The starting design was a nanobody modelled against a bacterial response regulator, which it met with its CDR2 and CDR3 loops.

Target: MTEPIKILIVDDEEDFCFFVHKNLTNTGKFEVYVATNGKYGLELAQTKKPDMILLDLIMPDMSGDEVAQALKNNSETENIPITFLTALVTREDSSDGVMKKIGEKYFIAKPVRTLELVGAIVERLEGC

Starting nanobody: QVQLVESGGGLVQAGGSLRLSCAASGRTLSKYNMGWFRQAPGKEREFVAVVLALAGLTDYAHSVKGRFTISRDNAKNTVYLQMNSLKPEDTAVYYCAVARYSPYGTRADYWGQGTQVTVSS

Predicted starting complex, target first:
Amino acid sequence: MTEPIKILIVDDEEDFCFFVHKNLTNTGKFEVYVATNGKYGLELAQTKKPDMILLDLIMPDMSGDEVAQALKNNSETENIPITFLTALVTREDSSDGVMKKIGEKYFIAKPVRTLELVGAIVERLEGC
Amino acid sequence: QVQLVESGGGLVQAGGSLRLSCAASGRTLSKYNMGWFRQAPGKEREFVAVVLALAGLTDYAHSVKGRFTISRDNAKNTVYLQMNSLKPEDTAVYYCAVARYSPYGTRADYWGQGTQVTVSS
């Protein structure tokens, strides 16, 4: 029996976090941690050592860019893959798919369906 | 490289059943998501069903839930679509598609040639 994939979601939208937590957990393949602010997200990244972080860009106190920078500046968390999950990125009919790479950063547009998110998680982890 | 060959289409009366198969050659697809899509005349291609490589997770279009069942046999490199309680609006060309990561066809790696399904009233 393989161990579950540990996912940390950092997003201030509590209903969205609940939705993702429920749906990923119900697949039976994920262990999901939730932080609704950046500072708690940094703490959970360090204490839980997730396999991947799903990170919103727009949050009121600490932006996703600031969280990502802090994670990369900490030797205990610098290697945790980050995928941004945000409404700031749009989907187009002719896009390459759910996950887009812009520069060295990976993005998933909100809204996202559960199986689209699962596929993107697998893709990101294999790219590591 | 990869060839996808659909079979099992045909003419059937409403209320009947068909089982579609899509056999893949050229590469083992056990790590791929596999799906079915359909296109009726004058309409855009639409999603029907998908089965993910991860844990066999499935999803269906609302119009086919409860009537269609997708399954896969990794040893045979084949995906199936069991279509029950068929309706005239199910008439379309059915395509199989495989994708390494995406489930809904936006980044499909390979498409089949299609098989015609015609449901008469």
């Amino acid at each position: 029996m393989t161990e579950p994939i540990k996912i940390l979601i950092v997003d201030d939208e509590e209903d969205f976090c609940f939705f993702v937590h429920k749906n990923l957990t119900n697949t039976g393949k994920f262990e999901v941690y939730v932080a609704t602010n950046g500072k708690y997200g940094l703490e959970l990244a360090q204490t839980k050592k997730p396999d991947m972080i799903l990170l919103d860009l727009i949050m009121p106190d600490m932006s996703g860019d600031e969280v990502a920078q802090a994670l990369k500046n900490n030797s205990e968390t610098e290697n945790i893959p980050i995928t941004f999950l945000t409404a700031l990125v749009t989907r187009e009919d002719s896009s390459d798919g759910v996950m887009k790479k812009i520069g060295e950063k990976y993005f998933i547009a909100k809204p996202v369906r559960t199986l689209e998110l699962v596929g993107a998680i697998v893709e990101r982890l294999e790219g590591c | 490289q990869v060839q996808l060959v659909e079979s099992g289409g045909g003419l059937v009366q409403a209320g009947g059943s068909l089982r579609l198969s899509c056999a893949a050659s050229g590469r083992t697809l056990s790590k791929y998501n596999m799906g079915w899509f359909r296109q009726a005349p004058g309409k855009e291609r639409e999603f029907v069903a998908v089965v993910l490589a991860l844990a066999g997770l499935t999803d269906y279009a609302h119009s086919v839930k409860g009537r269609f069942t997708i399954s896969r046999d990794n040893a045979k490199n084949t995906v199936y679509l069991q279509m029950n309680s068929l309706k005239p609006e199910d008439t379309a060309v059915y395509y199989c598609a495989v994708a390494r990561y995406s489930p809904y066809g936006t980044r499909a790696d390979y498409w089949g040639q299609g098989t015609q399904v015609t449901v008469s009233s």

Residues are numbered sequentially along each chain, not by an antibody scheme. All structures here were computed, and every verdict on binding is a prediction from a modelled interface, not a measurement.

In CDR2, the binder's Leu52, Leu54, Ala55 and Leu57 covered a patch formed by the target's Thr27, Lys29, Phe30, Leu115 and Val118. In CDR3, Tyr101, Pro103 and Tyr104 lay along the target helix bearing Leu115, Glu116 and Val122. The binder's Arg100 and Arg107 made salt bridges to the target's Glu126 and Glu123, respectively.

## Step 1: P103N

The binder's Pro103, which rested on the target's Leu115 and Glu116, became asparagine. The result was a predicted loss, and the starting design remained the current lead. The variant could not be placed with confidence. Proline both stiffens a loop and offers a nonpolar ring, and either property may have been missed.

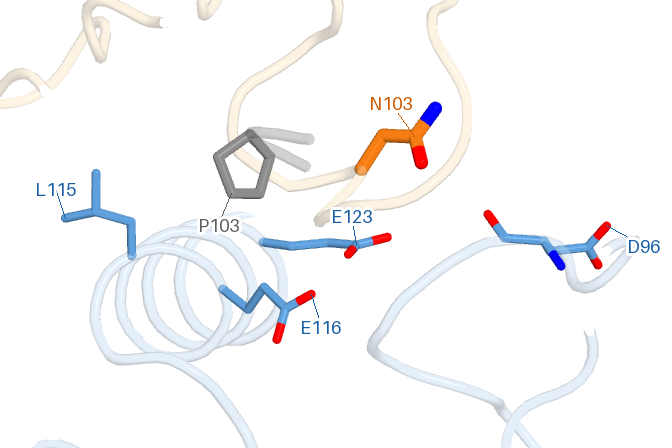
P103N is overlaid on the earlier pose near Leu115 and Glu116, with the old side chain gray, the new one orange and target residues blue. Dashes in these pictures mark polar contacts in a single prediction; the description keeps to bonds found in a majority of the models.

## Step 2: L54F and Y104R

The binder's Leu54, against the target's Lys29, Phe30 and Val118, became phenylalanine, while Tyr104, against Arg113, Leu115 and Glu116, became arginine. Computed binding went down, and both mutations were dropped. No reliable pose emerged. An arginine beside the target's Arg113 could have been repelled, but the pair left the cause unresolved.

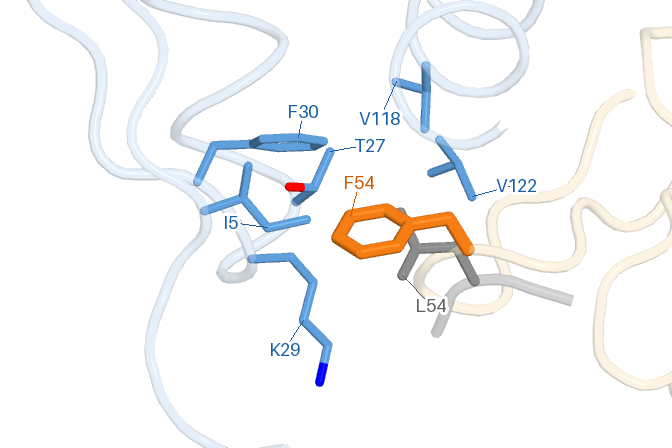
L54F is shown with the target's Ile5, Lys29, Phe30, Val118 and Val122.

## Step 3: A55G

The binder's Ala55, in CDR2, lay against the target's Lys29 and was trimmed to glycine. The modelled interaction got stronger, making this the current lead. Gly55 only grazed Lys29, so added contact did not explain the gain. Glycine allows backbone angles that other residues resist, and may have eased the loop's turn.

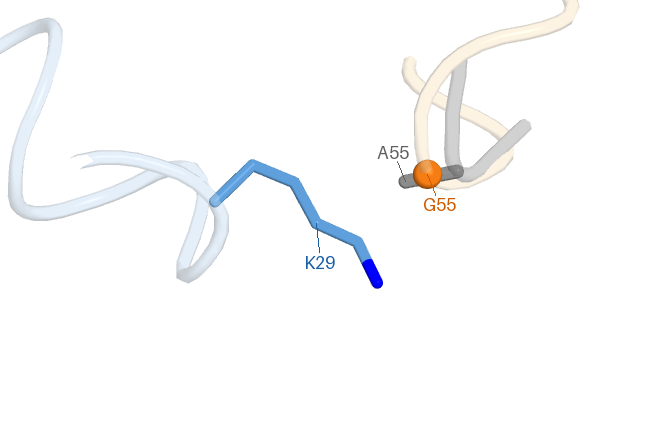
A55G is shown beside the target's Lys29.

## Step 4: G105R

Arginine replaced the binder's Gly105, a CDR3 residue with no lasting hold on the target. This was predicted to be very harmful and was not kept. The variant's position on the target was uncertain. Perhaps, in this version of the loop, a long charged side chain disturbed the backbone without finding a partner.

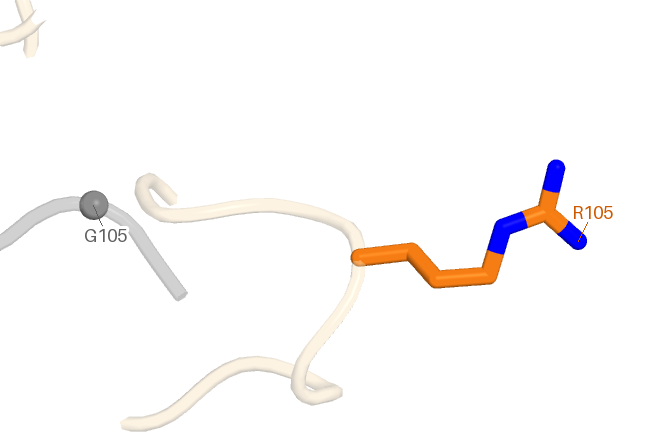
G105R is overlaid on the earlier pose, with no target residue near enough to draw.

## Step 5: G55E and D59Y

Two CDR2 residues at the fringe of the interface changed: Gly55, which brushed the target's Lys29, and Asp59, which brushed Leu115. A large predicted loss followed, leaving the current lead in place. No convincing pose was found. Glutamate might have been expected to pair with Lys29, but losing glycine's flexibility or adding tyrosine's bulk could have outweighed that.

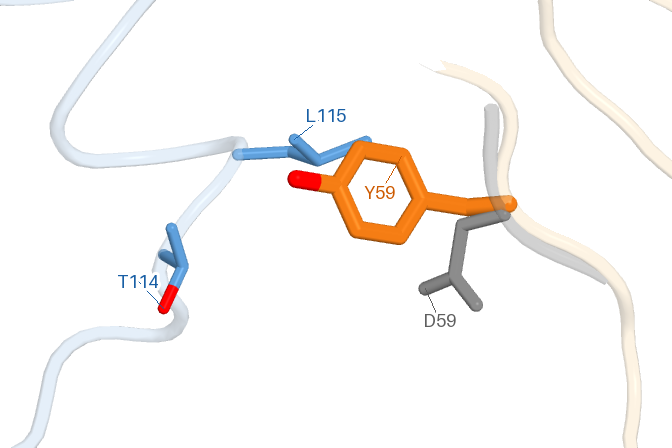
D59Y is overlaid on the earlier pose near the target's Thr114 and Leu115.

## Step 6: L54F and S102V

The binder's Leu54, still against the target's Lys29, Phe30 and Val118, became phenylalanine, and Ser102, which had no consistent contact, became valine. The pair was superior by the score and entered the current lead.

Phe54 kept leucine's partners and also reached the target's Ile5 and Val122, suggesting that its ring filled this largely hydrophobic patch better. Val102 settled against Glu116. The pose shifted too: the binder's Tyr101 left Val122 and Glu123, gave up a hydrogen bond to Glu126, and moved onto the target's Asp96 and Gly97. Neither mutation could be credited alone, though the result cast suspicion on Y104R in step 2.

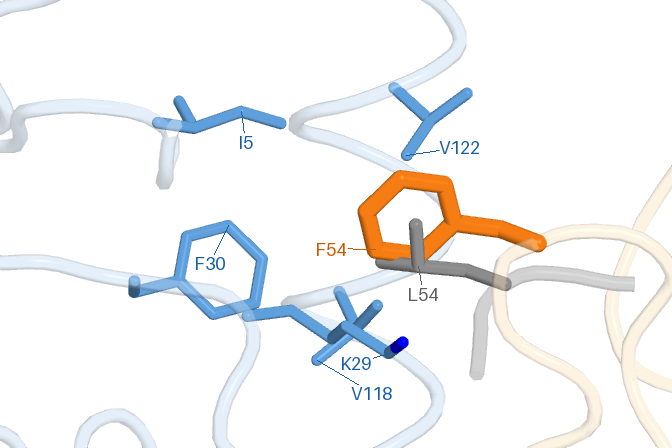
L54F is shown among the target's Ile5, Lys29, Phe30, Val118 and Val122.

## Step 7: Y101F and G105R

The binder's Tyr101, now on the target's Asp96 and Gly97, lost its hydroxyl, and Gly105, still without a steady partner, became arginine. Computed binding went up, and both mutations were carried forward.

Phe101 held the same contacts, so the hydroxyl seemed dispensable. Arg105 formed a salt bridge with the target's Asp93 and lay against Arg91 despite their like charges. The contrast with step 4 suggested that context mattered: the shifted pose, or the accompanying Y101F, may have brought Asp93 within reach.

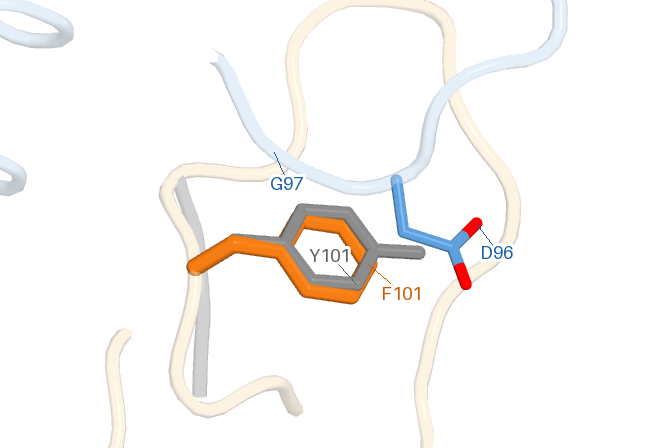
Y101F is shown against the target's Asp96 and Gly97.

## Step 8: L52I and Y104A

Isoleucine replaced the binder's Leu52, which touched the target's Leu115 and Val118, and alanine replaced Tyr104, which touched Arg113, Leu115 and Glu116. The modelled interaction got much weaker, and the pair was discarded. The complex had no dependable pose. Removing the ring probably left a gap over Leu115, although isoleucine's different branching may also have contributed.

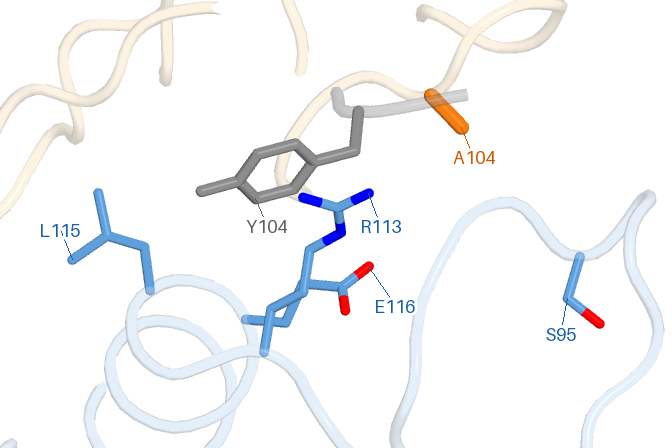
Y104A is overlaid on the earlier pose near the target's Arg113, Leu115 and Glu116.

## Step 9: L57I

The binder's Leu57, lying on the target's Thr27 and Leu115, was exchanged for its isomer. The variant was far inferior by the score, so leucine stayed. Ile57 touched the same residues, and the contacts did not explain the drop. Branching closer to the backbone may have strained the loop or spoiled the fine fit.

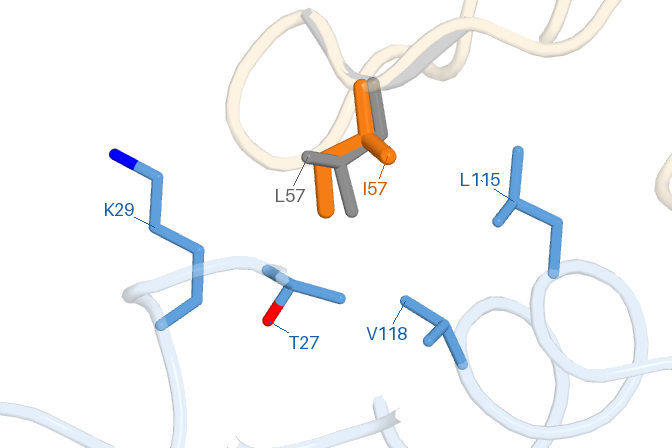
L57I is shown with the target's Thr27, Lys29, Leu115 and Val118.

## Step 10: F101D and R105K

The binder's Phe101, on the target's Asp96 and Gly97, became aspartate, while Arg105, which touched Arg91 and bridged to Asp93, became lysine. Computed binding fell sharply, and the current lead was unchanged.

Asp101 hydrogen-bonded to the backbone of Gly97, but lost contact with Asp96 and brought negative charge near the target's Glu123. Lys105 only skimmed Asp93 and Ser94, with no salt bridge. Both repulsion and the lost bridge plausibly played a part.

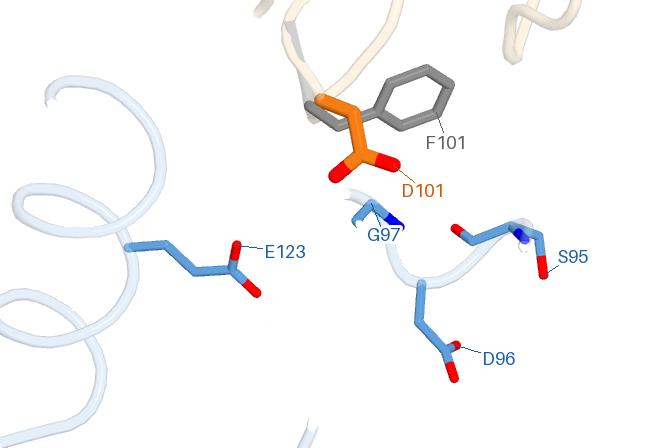
F101D is shown near the target's Asp96, Gly97 and Glu123.

## Step 11: F54Q

Glutamine took the place of the binder's Phe54, which sat among the target's Ile5, Lys29, Phe30, Val118 and Val122. It brought a large predicted loss and was rejected. The pose became uncertain. A flexible polar amide was probably a poor substitute for a ring on so nonpolar a surface.

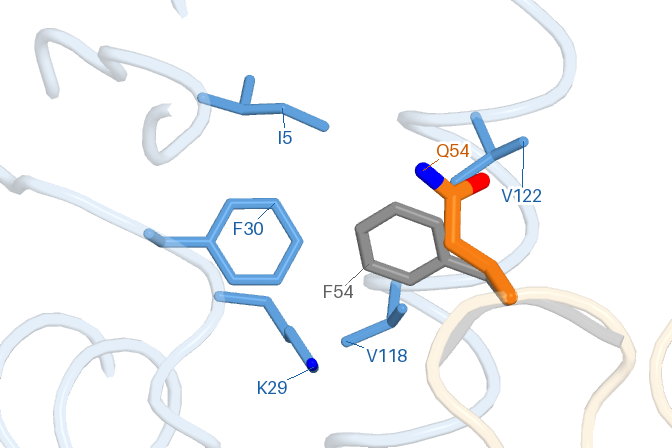
F54Q is overlaid on the earlier pose among the target's Ile5, Lys29, Phe30, Val118 and Val122.

## Step 12: F54H and L57M

The binder's Phe54, in that same patch, became histidine, and Leu57, on the target's Thr27 and Leu115, became methionine. Together they were predicted to be very harmful, and neither was retained. No trustworthy arrangement appeared. Histidine's ring is smaller and more polar, and methionine lacks leucine's branched shape, so either could have loosened the fit.

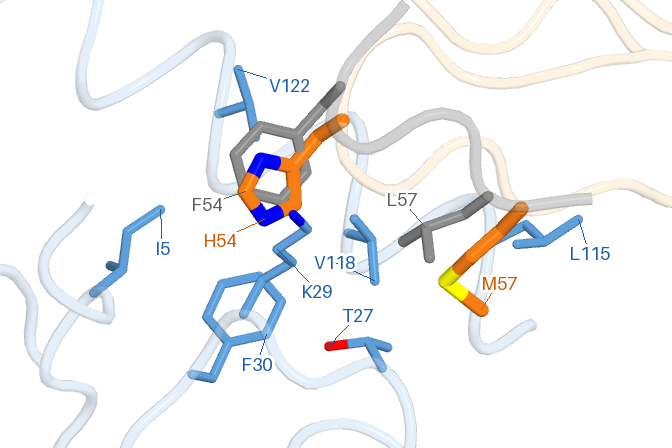
F54H and L57M are shown with the target's Ile5, Thr27, Phe30, Leu115 and Val118.

## Step 13: L52K and T58I

Lysine replaced the binder's Leu52, on the target's Leu115 and Val118, and isoleucine replaced Thr58, which had only a glancing contact with Leu115. The modelled interaction weakened greatly, so the current lead stood. The binder could not be positioned reliably. Burying a charge against hydrophobic residues seemed the likelier cause, though T58I was not tested separately.

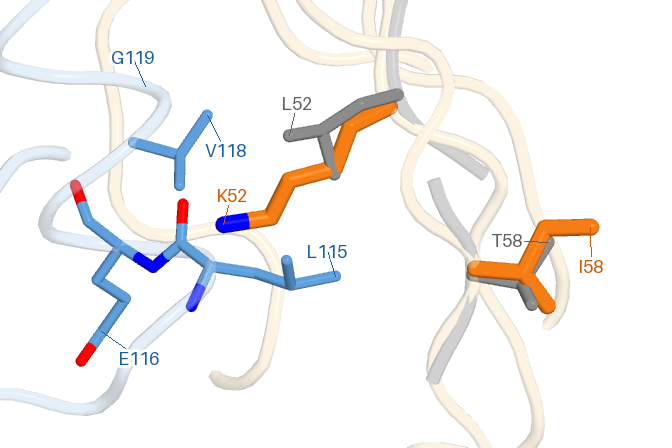
L52K and T58I are overlaid on the earlier pose near the target's Leu115, Glu116, Val118 and Gly119.

## Step 14: V102N

The binder's Val102, resting on the target's Glu116, became asparagine. Computed binding dropped steeply, and valine was kept. The model gave no secure pose. As the earlier serine had made no steady contact either, this position probably suited a compact nonpolar side chain, able to lie along glutamate's carbon stem.

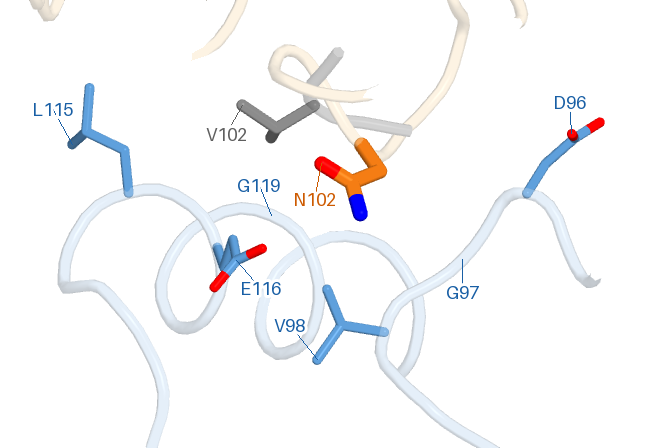
V102N is shown near the target's Val98, Leu115, Glu116 and Gly119.

## Step 15: G55E and Y104W

The binder's Gly55, at the edge of the target's Lys29, became glutamate, and Tyr104, on Arg113, Leu115 and Glu116, became tryptophan. The variant proved far inferior by the score and was set aside. Its pose was unresolved. The larger ring may not have fitted, but G55E had also featured in the predicted loss of step 5, so blame could not be assigned.

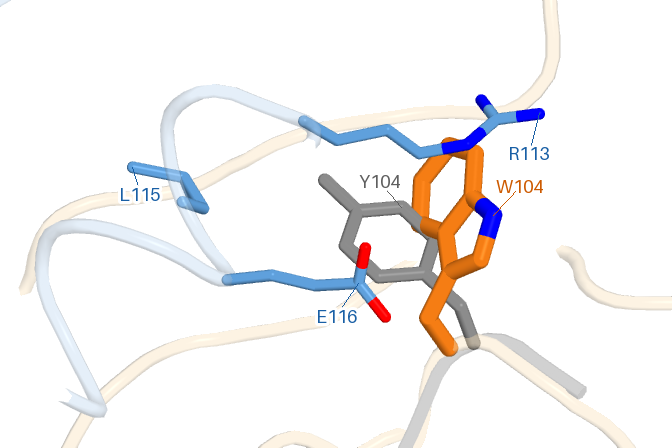
Y104W is shown with the target's Arg113, Leu115 and Glu116.

## The final design

The best design was the one from step 7, carrying L54F, A55G, Y101F, S102V and G105R. It showed a large predicted gain over the start, with moderate confidence in its modelled interface.

Final nanobody: QVQLVESGGGLVQAGGSLRLSCAASGRTLSKYNMGWFRQAPGKEREFVAVVLAFGGLTDYAHSVKGRFTISRDNAKNTVYLQMNSLKPEDTAVYYCAVARFVPYRTRADYWGQGTQVTVSS

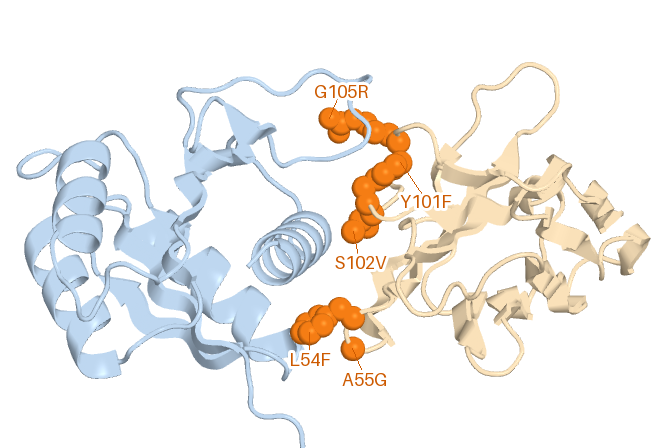
The whole final complex is shown with the target pale blue, the binder pale orange and the side chains that differ from the start as orange spheres.

The predictions favored a closely fitted hydrophobic core in CDR2. The binder's Phe54 covered the target's Ile5, Phe30, Val118 and Val122, while leucines at 52 and 57 met Leu115, and glycine suited position 55. In CDR3, they favored a ring at 101 over the target's Asp96 and Gly97, valine at 102 against Glu116, proline at 103, and tyrosine at 104 across Arg113, Leu115 and Glu116. The binder's Arg100 and Arg105 supplied salt bridges to Glu126 and Asp93, though Arg105 was favored only alongside the other mutations.

The changes to avoid, by these predictions, were polar residues at binder positions 54, 102 and 103, and even the conservative isoleucine at 57. Less certainly, because they were tested only in pairs, so were charge at 52, acid at 55 or 101, lysine at 105 and any of the replacements tried for Tyr104.